The starting design is a helical minibinder of 63 residues, modelled against ComFB, a competence protein from Bacilli.

Target sequence: MAKPILKNVTEEIVLGLVRFLLQSPDYQTFCDCDDCQMTIASEALNNLPTYYVSSNDAREEAFIALKAPEQLEKINKRIITAIHTAGKKTNHKN

Starting design: QSKKELLFRFRMDLELYIITALMKGSKSEEEVIDEGARIARKIYGMSPEEVEALLREVRAALN

Co-folded model of the target and the binder:
Amino acid sequence: MAKPILKNVTEEIVLGLVRFLLQSPDYQTFCDCDDCQMTIASEALNNLPTYYVSSNDAREEAFIALKAPEQLEKINKRIITAIHTAGKKTNHKN
Amino acid sequence: QSKKELLFRFRMDLELYIITALMKGSKSEEEVIDEGARIARKIYGMSPEEVEALLREVRAALN
């Protein structure tokens, strides 16, 4: 039947946004490799509250709550700060 | 259901990118959507048809 889940919805949102932002024209000078994505995401997440859910219904509710303008602005600000403090320029060592 | 889960994640990621780009206020909705679609194809390796299907869901969610 339905299996329980355990998801941190803040983590899911941050990982997706980091991936997309590093591909955007505004951040072309930053490395988009997996290591850089994880470094940036971890820096942002250590400065954001968690949002754990244990069902798919709750996960959808958390997504709706976190995409509200005030919440999404907080998340986006932390990601942008993390790109500049923990991100690396293109052509960094692989 | 791993493919269904991946498509759910792709929709959420694309929707949130579009919302955050629109909050910045410097680009039109169509410019942001075109940009998001291009990035989604690159990141997720989706066909144009798959991206268009996700965009229909995202546009509905944006009202």

All structures and binding effects described here are predictions, and none has been measured.

The binder's first helix lies across the target's helical surface, meeting the nonpolar target residues L17, F63 and L72, with salt bridges to R59, K67 and D26. Its second helix covers the target's Q23 and the loop residues S24 and P25. Side chains from both helices gather around the target's F20. Each design below introduces binder mutations into the best design so far.

## Design 1: I39S and K42L

Together, I39S and K42L are expected to hurt binding greatly. In the second helix, I39 rests against the target's F20, Q23 and S24, whereas the smaller serine reaches only F20. Leucine cannot replace the hydrogen bond from K42 to the target's Q23 and only grazes that residue. Either loss could loosen this edge of the interface.

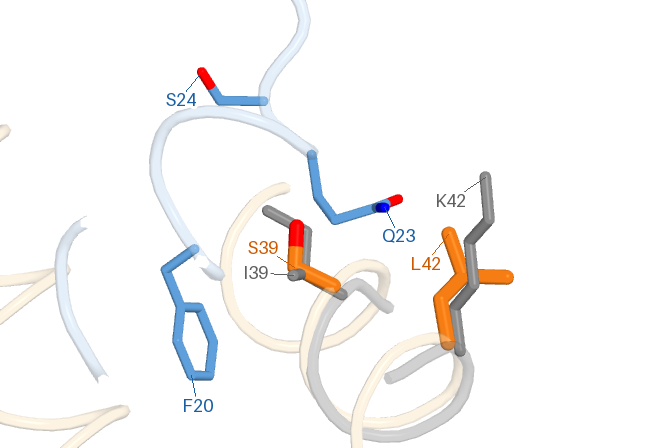
I39S and K42L beside target F20, Q23 and S24, with old side chains gray, new ones orange and target residues blue. Dashes in these pictures mark polar contacts in a single prediction; the text counts only contacts that most of the models share.

## Design 2: D13T and Y44L

D13T with Y44L is expected to hurt badly. Threonine keeps the first helix's contacts with the target's G16 and F20, but leucine at 44 leaves F20 and merely brushes target R19. Binder T20 also loses target L17. Lost aromatic packing is a plausible cause, as is threonine's poor fit to a helix.

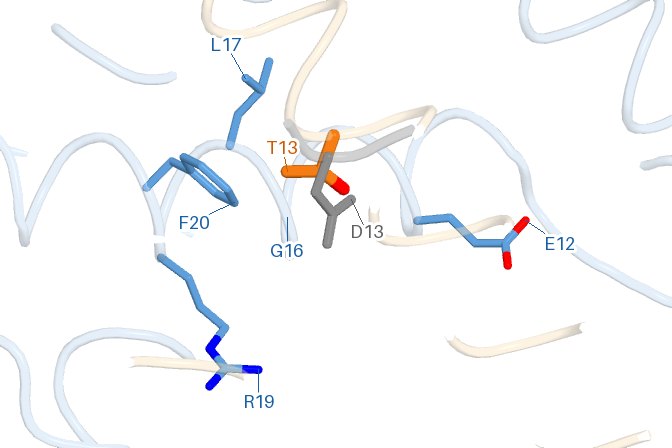
D13T near target G16 and F20.

## Design 3: Y17A and Y44N

The pair Y17A and Y44N is expected to hurt severely. Both tyrosines originally touch the target's F20, and Y17 also meets its L21 and S24. The mutant cannot be placed reliably, so its contacts are unknown, but removing two rings probably strips away much of the cover around F20.

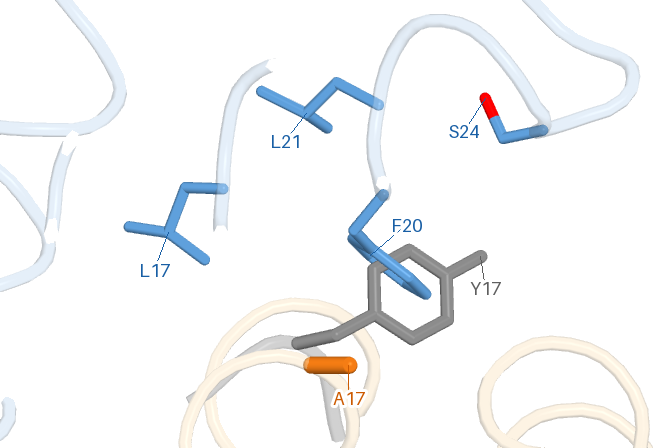
Y17A with target F20, L21 and S24.

## Design 4: L16G and I39M

Combining L16G and I39M is expected to hurt a great deal. L16 reaches the target's I13, L17, F63, K67 and L72, a patch that glycine scarcely touches. Methionine keeps the partners of I39, although neighbouring A40 loses target F20. Glycine's flexibility, together with its lack of any side chain, may unsettle the first helix.

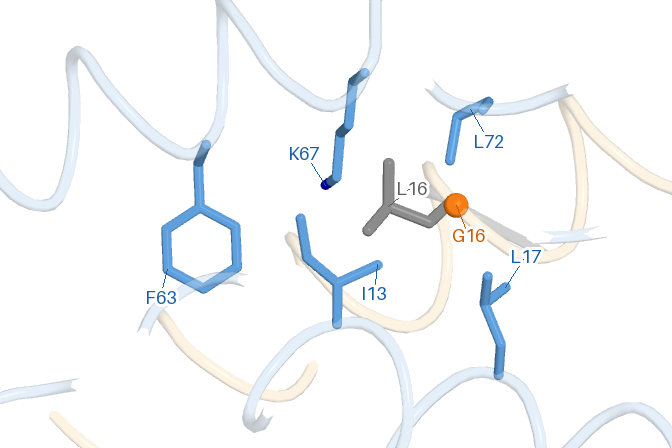
L16G amid target I13, L17, F63, K67 and L72.

## Design 5: E35F and A40H

E35F and A40H are expected to hurt sharply. In the starting design, E35 lies against the target's P25 and A40 against its F20. No dependable arrangement emerges for the mutant. Histidine may be too bulky for the space that alanine fills, though its effect cannot be separated from that of E35F.

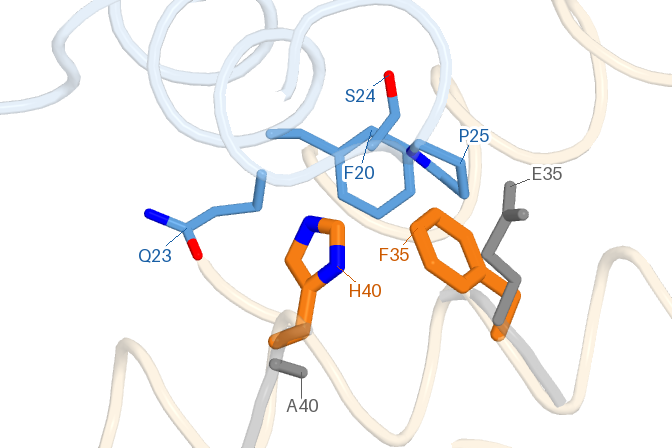
E35F and A40H near target F20 and P25.

## Design 6: I19L and A60P

I19L with A60P is expected to help, and both mutations are carried forward. Leucine at 19, in the first helix, keeps the contact with the target's L72 and adds its K67, perhaps because its branching suits this surface better. Position 60, in the third helix, has no lasting target contact before or after, so contacts cannot explain any contribution from proline.

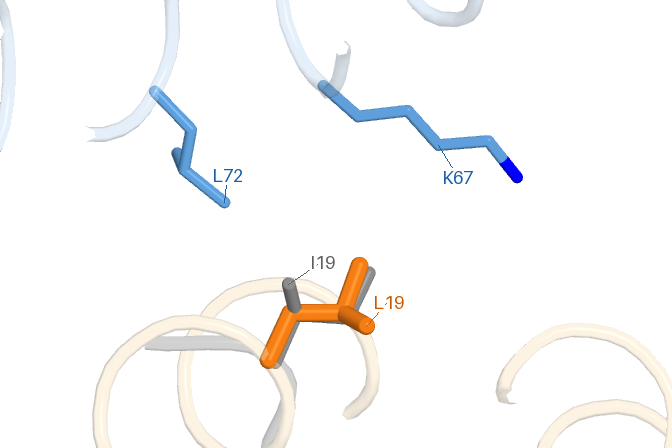
I19L beside target K67 and L72.

## Design 7: L16A and A21Q

Adding L16A and A21Q is expected to help, making this the best design so far. Alanine retains only target L17 from leucine's broad set of partners, while glutamine at 21 gains a glancing contact with target L21. These contacts do not account for the gain. One possibility is that a small residue that favors a helix lets the first helix settle more comfortably.

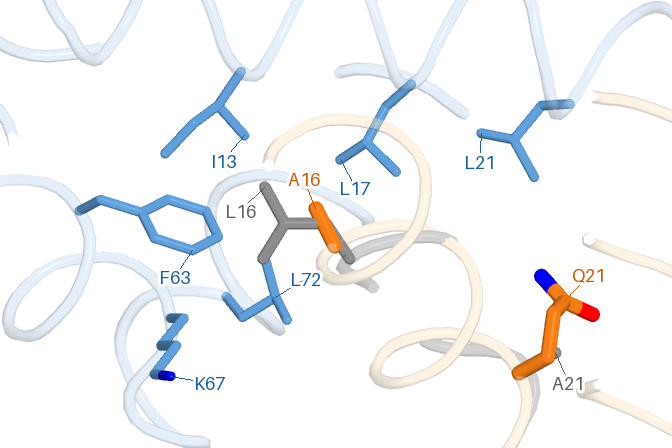
L16A and A21Q with target L17, L21, F63 and L72.

## Design 8: F8M and M12R

F8M and M12R are together expected to help, and both join the best design so far. Arginine at 12 still lies against the target's F63 and adds a salt bridge to its E60, despite the like charge of target R59 nearby. Methionine at 8 gives up phenylalanine's packing against R59 and hardly reaches E60. Binder A16 also gains target F63. Arginine's long stem and charged tip plausibly suit this mixed aromatic and acidic patch.

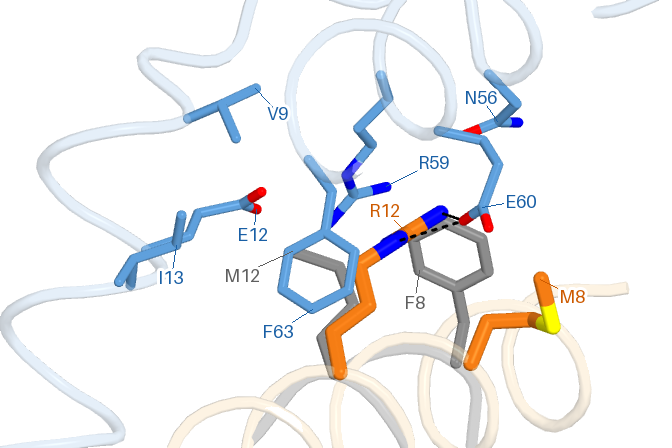
F8M and M12R near target R59, E60 and F63.

## Design 9: R11K and I39L

R11K paired with I39L is expected to hurt. Lysine preserves the charge of R11 but not its salt bridge to the target's E60, suggesting that arginine's reach or geometry matters. Leucine keeps the partners of I39, yet nearby K42 loses its hydrogen bond and packing with target Q23.

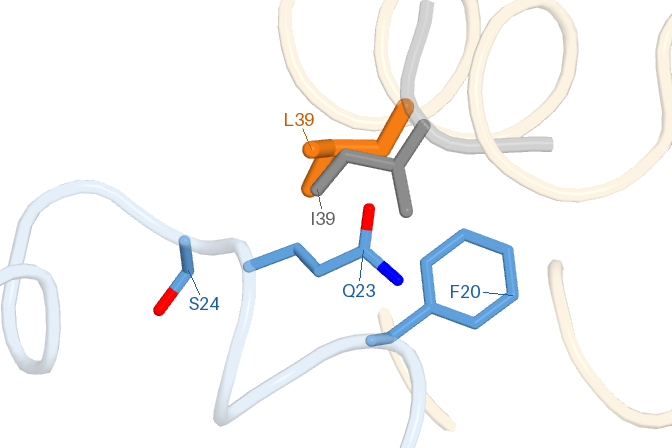
I39L against target F20, Q23 and S24.

## Design 10: I39V and I43V

Shortening two isoleucines through I39V and I43V is expected to hurt. Position 39 no longer reaches the target's S24. Position 43 keeps its packing partners but loses a backbone hydrogen bond to target R19. Farther off, binder R9 loses its salt bridge to target E12, which hints at a shift in how the binder sits.

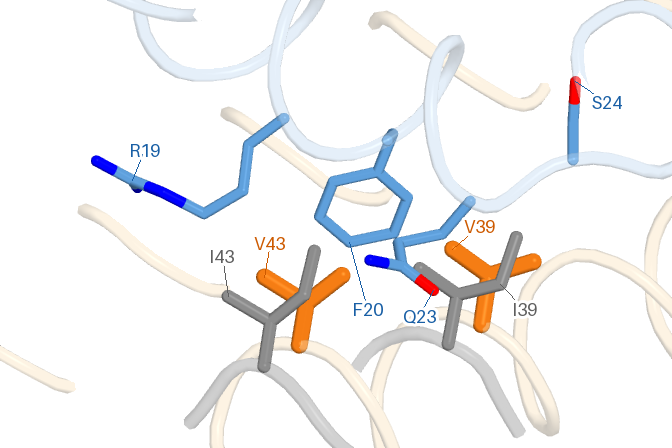
I39V and I43V with target R19, F20, Q23 and S24.

## Design 11: R9N and A40F

R9N and A40F are expected to hurt considerably. Short, neutral asparagine loses both the packing and the salt bridge that R9 makes with the target's E12. Phenylalanine at 40 still touches target F20, but its bulk may displace the binder. The bridge from binder R11 to target E60 also disappears, and new contacts elsewhere appear not to compensate.

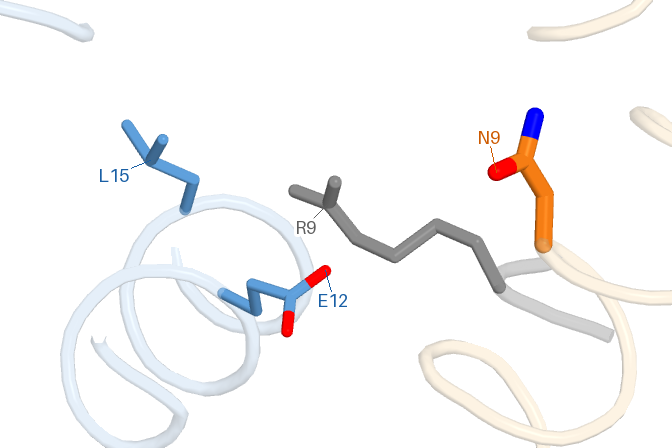
R9N near target E12 and L15.

## Design 12: A40F and Y44K

With Y44K as its partner, A40F is expected to hurt greatly. Both positions leave the target's F20 as the binder adopts a different orientation. F40 now meets target S24 and P25, while K44 touches P25 and hydrogen bonds to target Q28. Adding one ring and removing another probably spoils the cradle around F20.

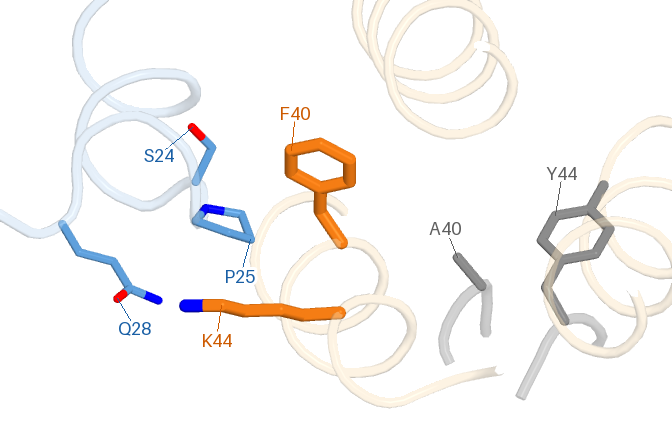
A40F and Y44K beside target S24, P25 and Q28, with the old binder laid onto the new pose.

## Design 13: D13N and A61G

D13N plus A61G is expected to hurt markedly. Asparagine keeps the contacts with the target's G16 and F20, but binder R9 parts from target E12. Glycine at 61 loses a faint contact with target K67. The aspartate's charge may help position R9, one turn away, and glycine may weaken the third helix.

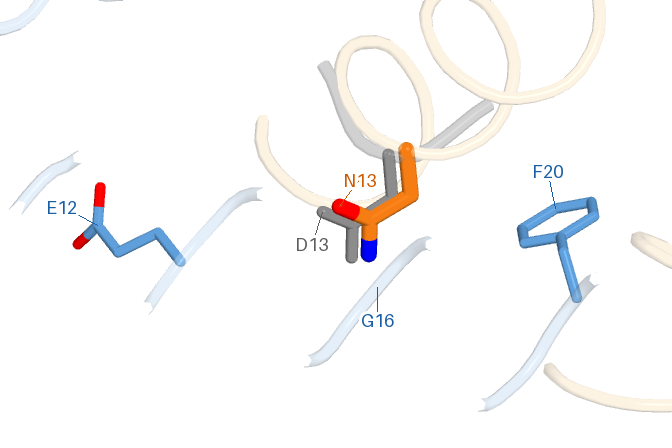
D13N with target E12, G16 and F20.

## Design 14: R12Y and G36I

Introducing R12Y and G36I is expected to hurt severely, and the complex has no reliable model. Tyrosine cannot reproduce the salt bridge from R12 to the target's E60. G36, in the second helix, sits just within reach of target F20, where isoleucine may find too little room.

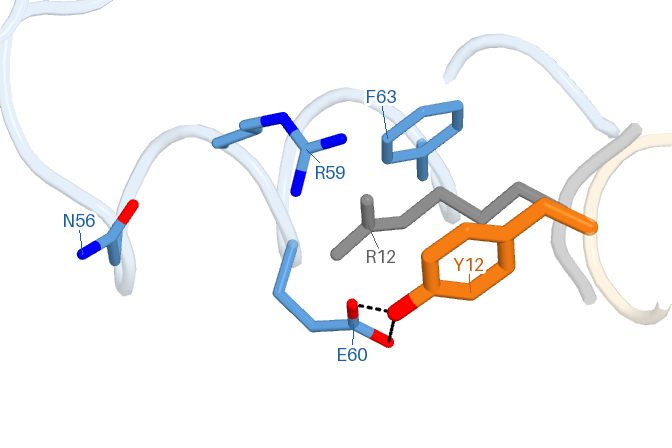
R12Y near target R59, E60 and F63.

## Design 15: R11N and D13S

R11N and D13S are expected to hurt. Asparagine forfeits the salt bridge to the target's E60. Serine still touches target G16 and F20, but binder R9 again loses target E12. Weaker charge pairing along the first helix is a likely explanation.

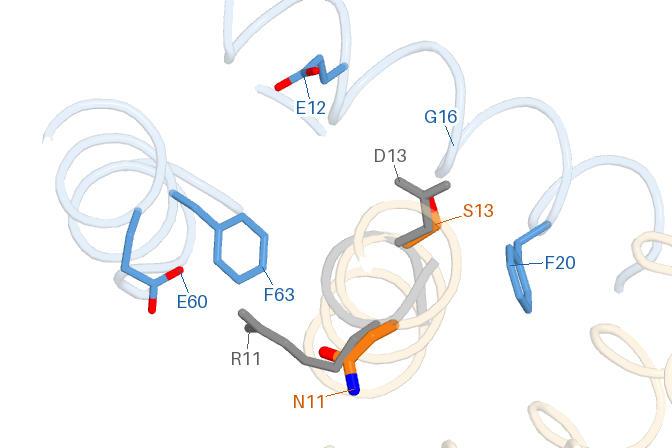
R11N and D13S with target E12, G16, F20 and E60.

## Design 16: E15S and L19A

The combination of E15S and L19A is expected to hurt substantially. E15 leans on the target's F63 and forms a salt bridge with its K67, while L19 covers target K67 and L72. The shorter replacements only skim this patch, so the first helix probably loses both electrostatic and nonpolar support.

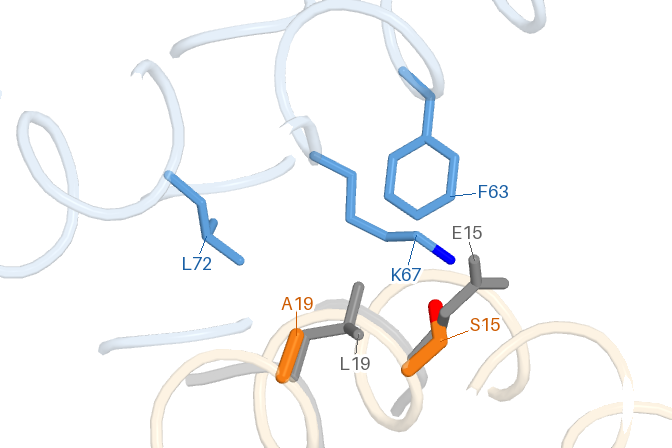
E15S and L19A facing target F63, K67 and L72.

## Design 17: T20N and I39T

T20N with I39T is expected to hurt. Asparagine gains a hydrogen bond to the target's N76 but loses its L72, as does binder L19. Threonine at 39 keeps target F20 while losing Q23 and S24. The new hydrogen bond apparently does not repay the lost packing.

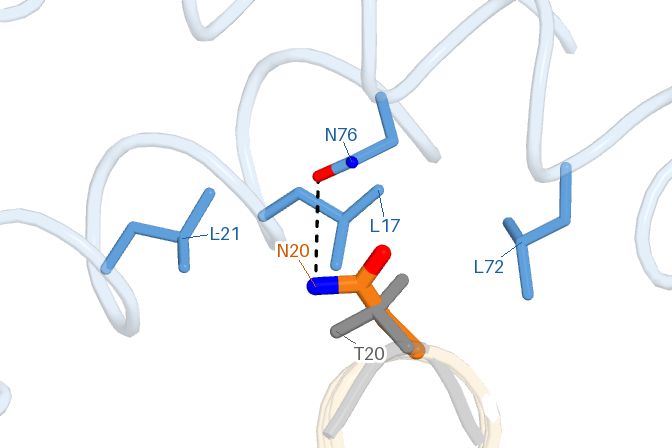
T20N among target L17, L72 and N76.

## What ComFB asks of a binder

Design 8 is the best overall and is predicted to be far better than the start. It carries F8M, M12R, L16A, I19L, A21Q and A60P.

Final design: QSKKELLMRFRRDLEAYILTQLMKGSKSEEEVIDEGARIARKIYGMSPEEVEALLREVRPALN

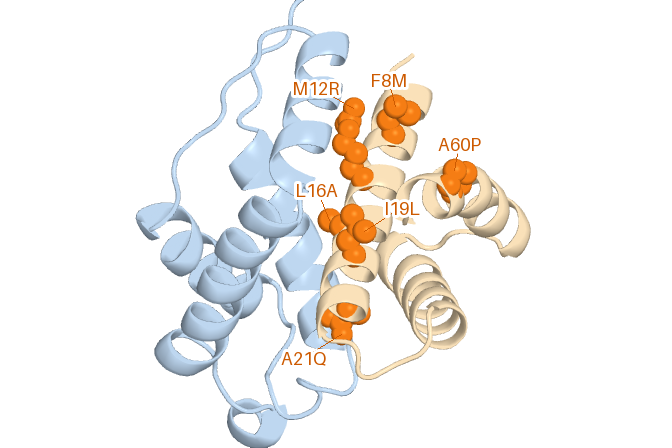
The final complex, with the target pale blue, the binder pale orange and side chains that differ from the start as orange spheres.

Because the mutations come in pairs, preferences at single positions remain inferences. The predictions favor a close enclosure of the target's F20, built from aromatic Y17 and Y44, aliphatic L14, I39 and I43, and aspartate at 13, with small residues at 36 and 40. Beside it, binder K42 supplies a hydrogen bond to target Q23.

Along the first helix, they favor long side chains of complementary charge: R9 for target E12, R11 and R12 for target E60, and E15 for target K67. Binder A16, L19 and T20 cover the target's nonpolar L17, F63 and L72. Alanine suffices at 16, at least alongside Q21, so a wider spread of contacts is not always an advantage.

The predictions disfavor designs that remove the tyrosines, put bulk at 36 or 40, replace I39, place glycine at 16, or neutralize D13 and the salt-bridging residues at 9, 11, 12 and 15.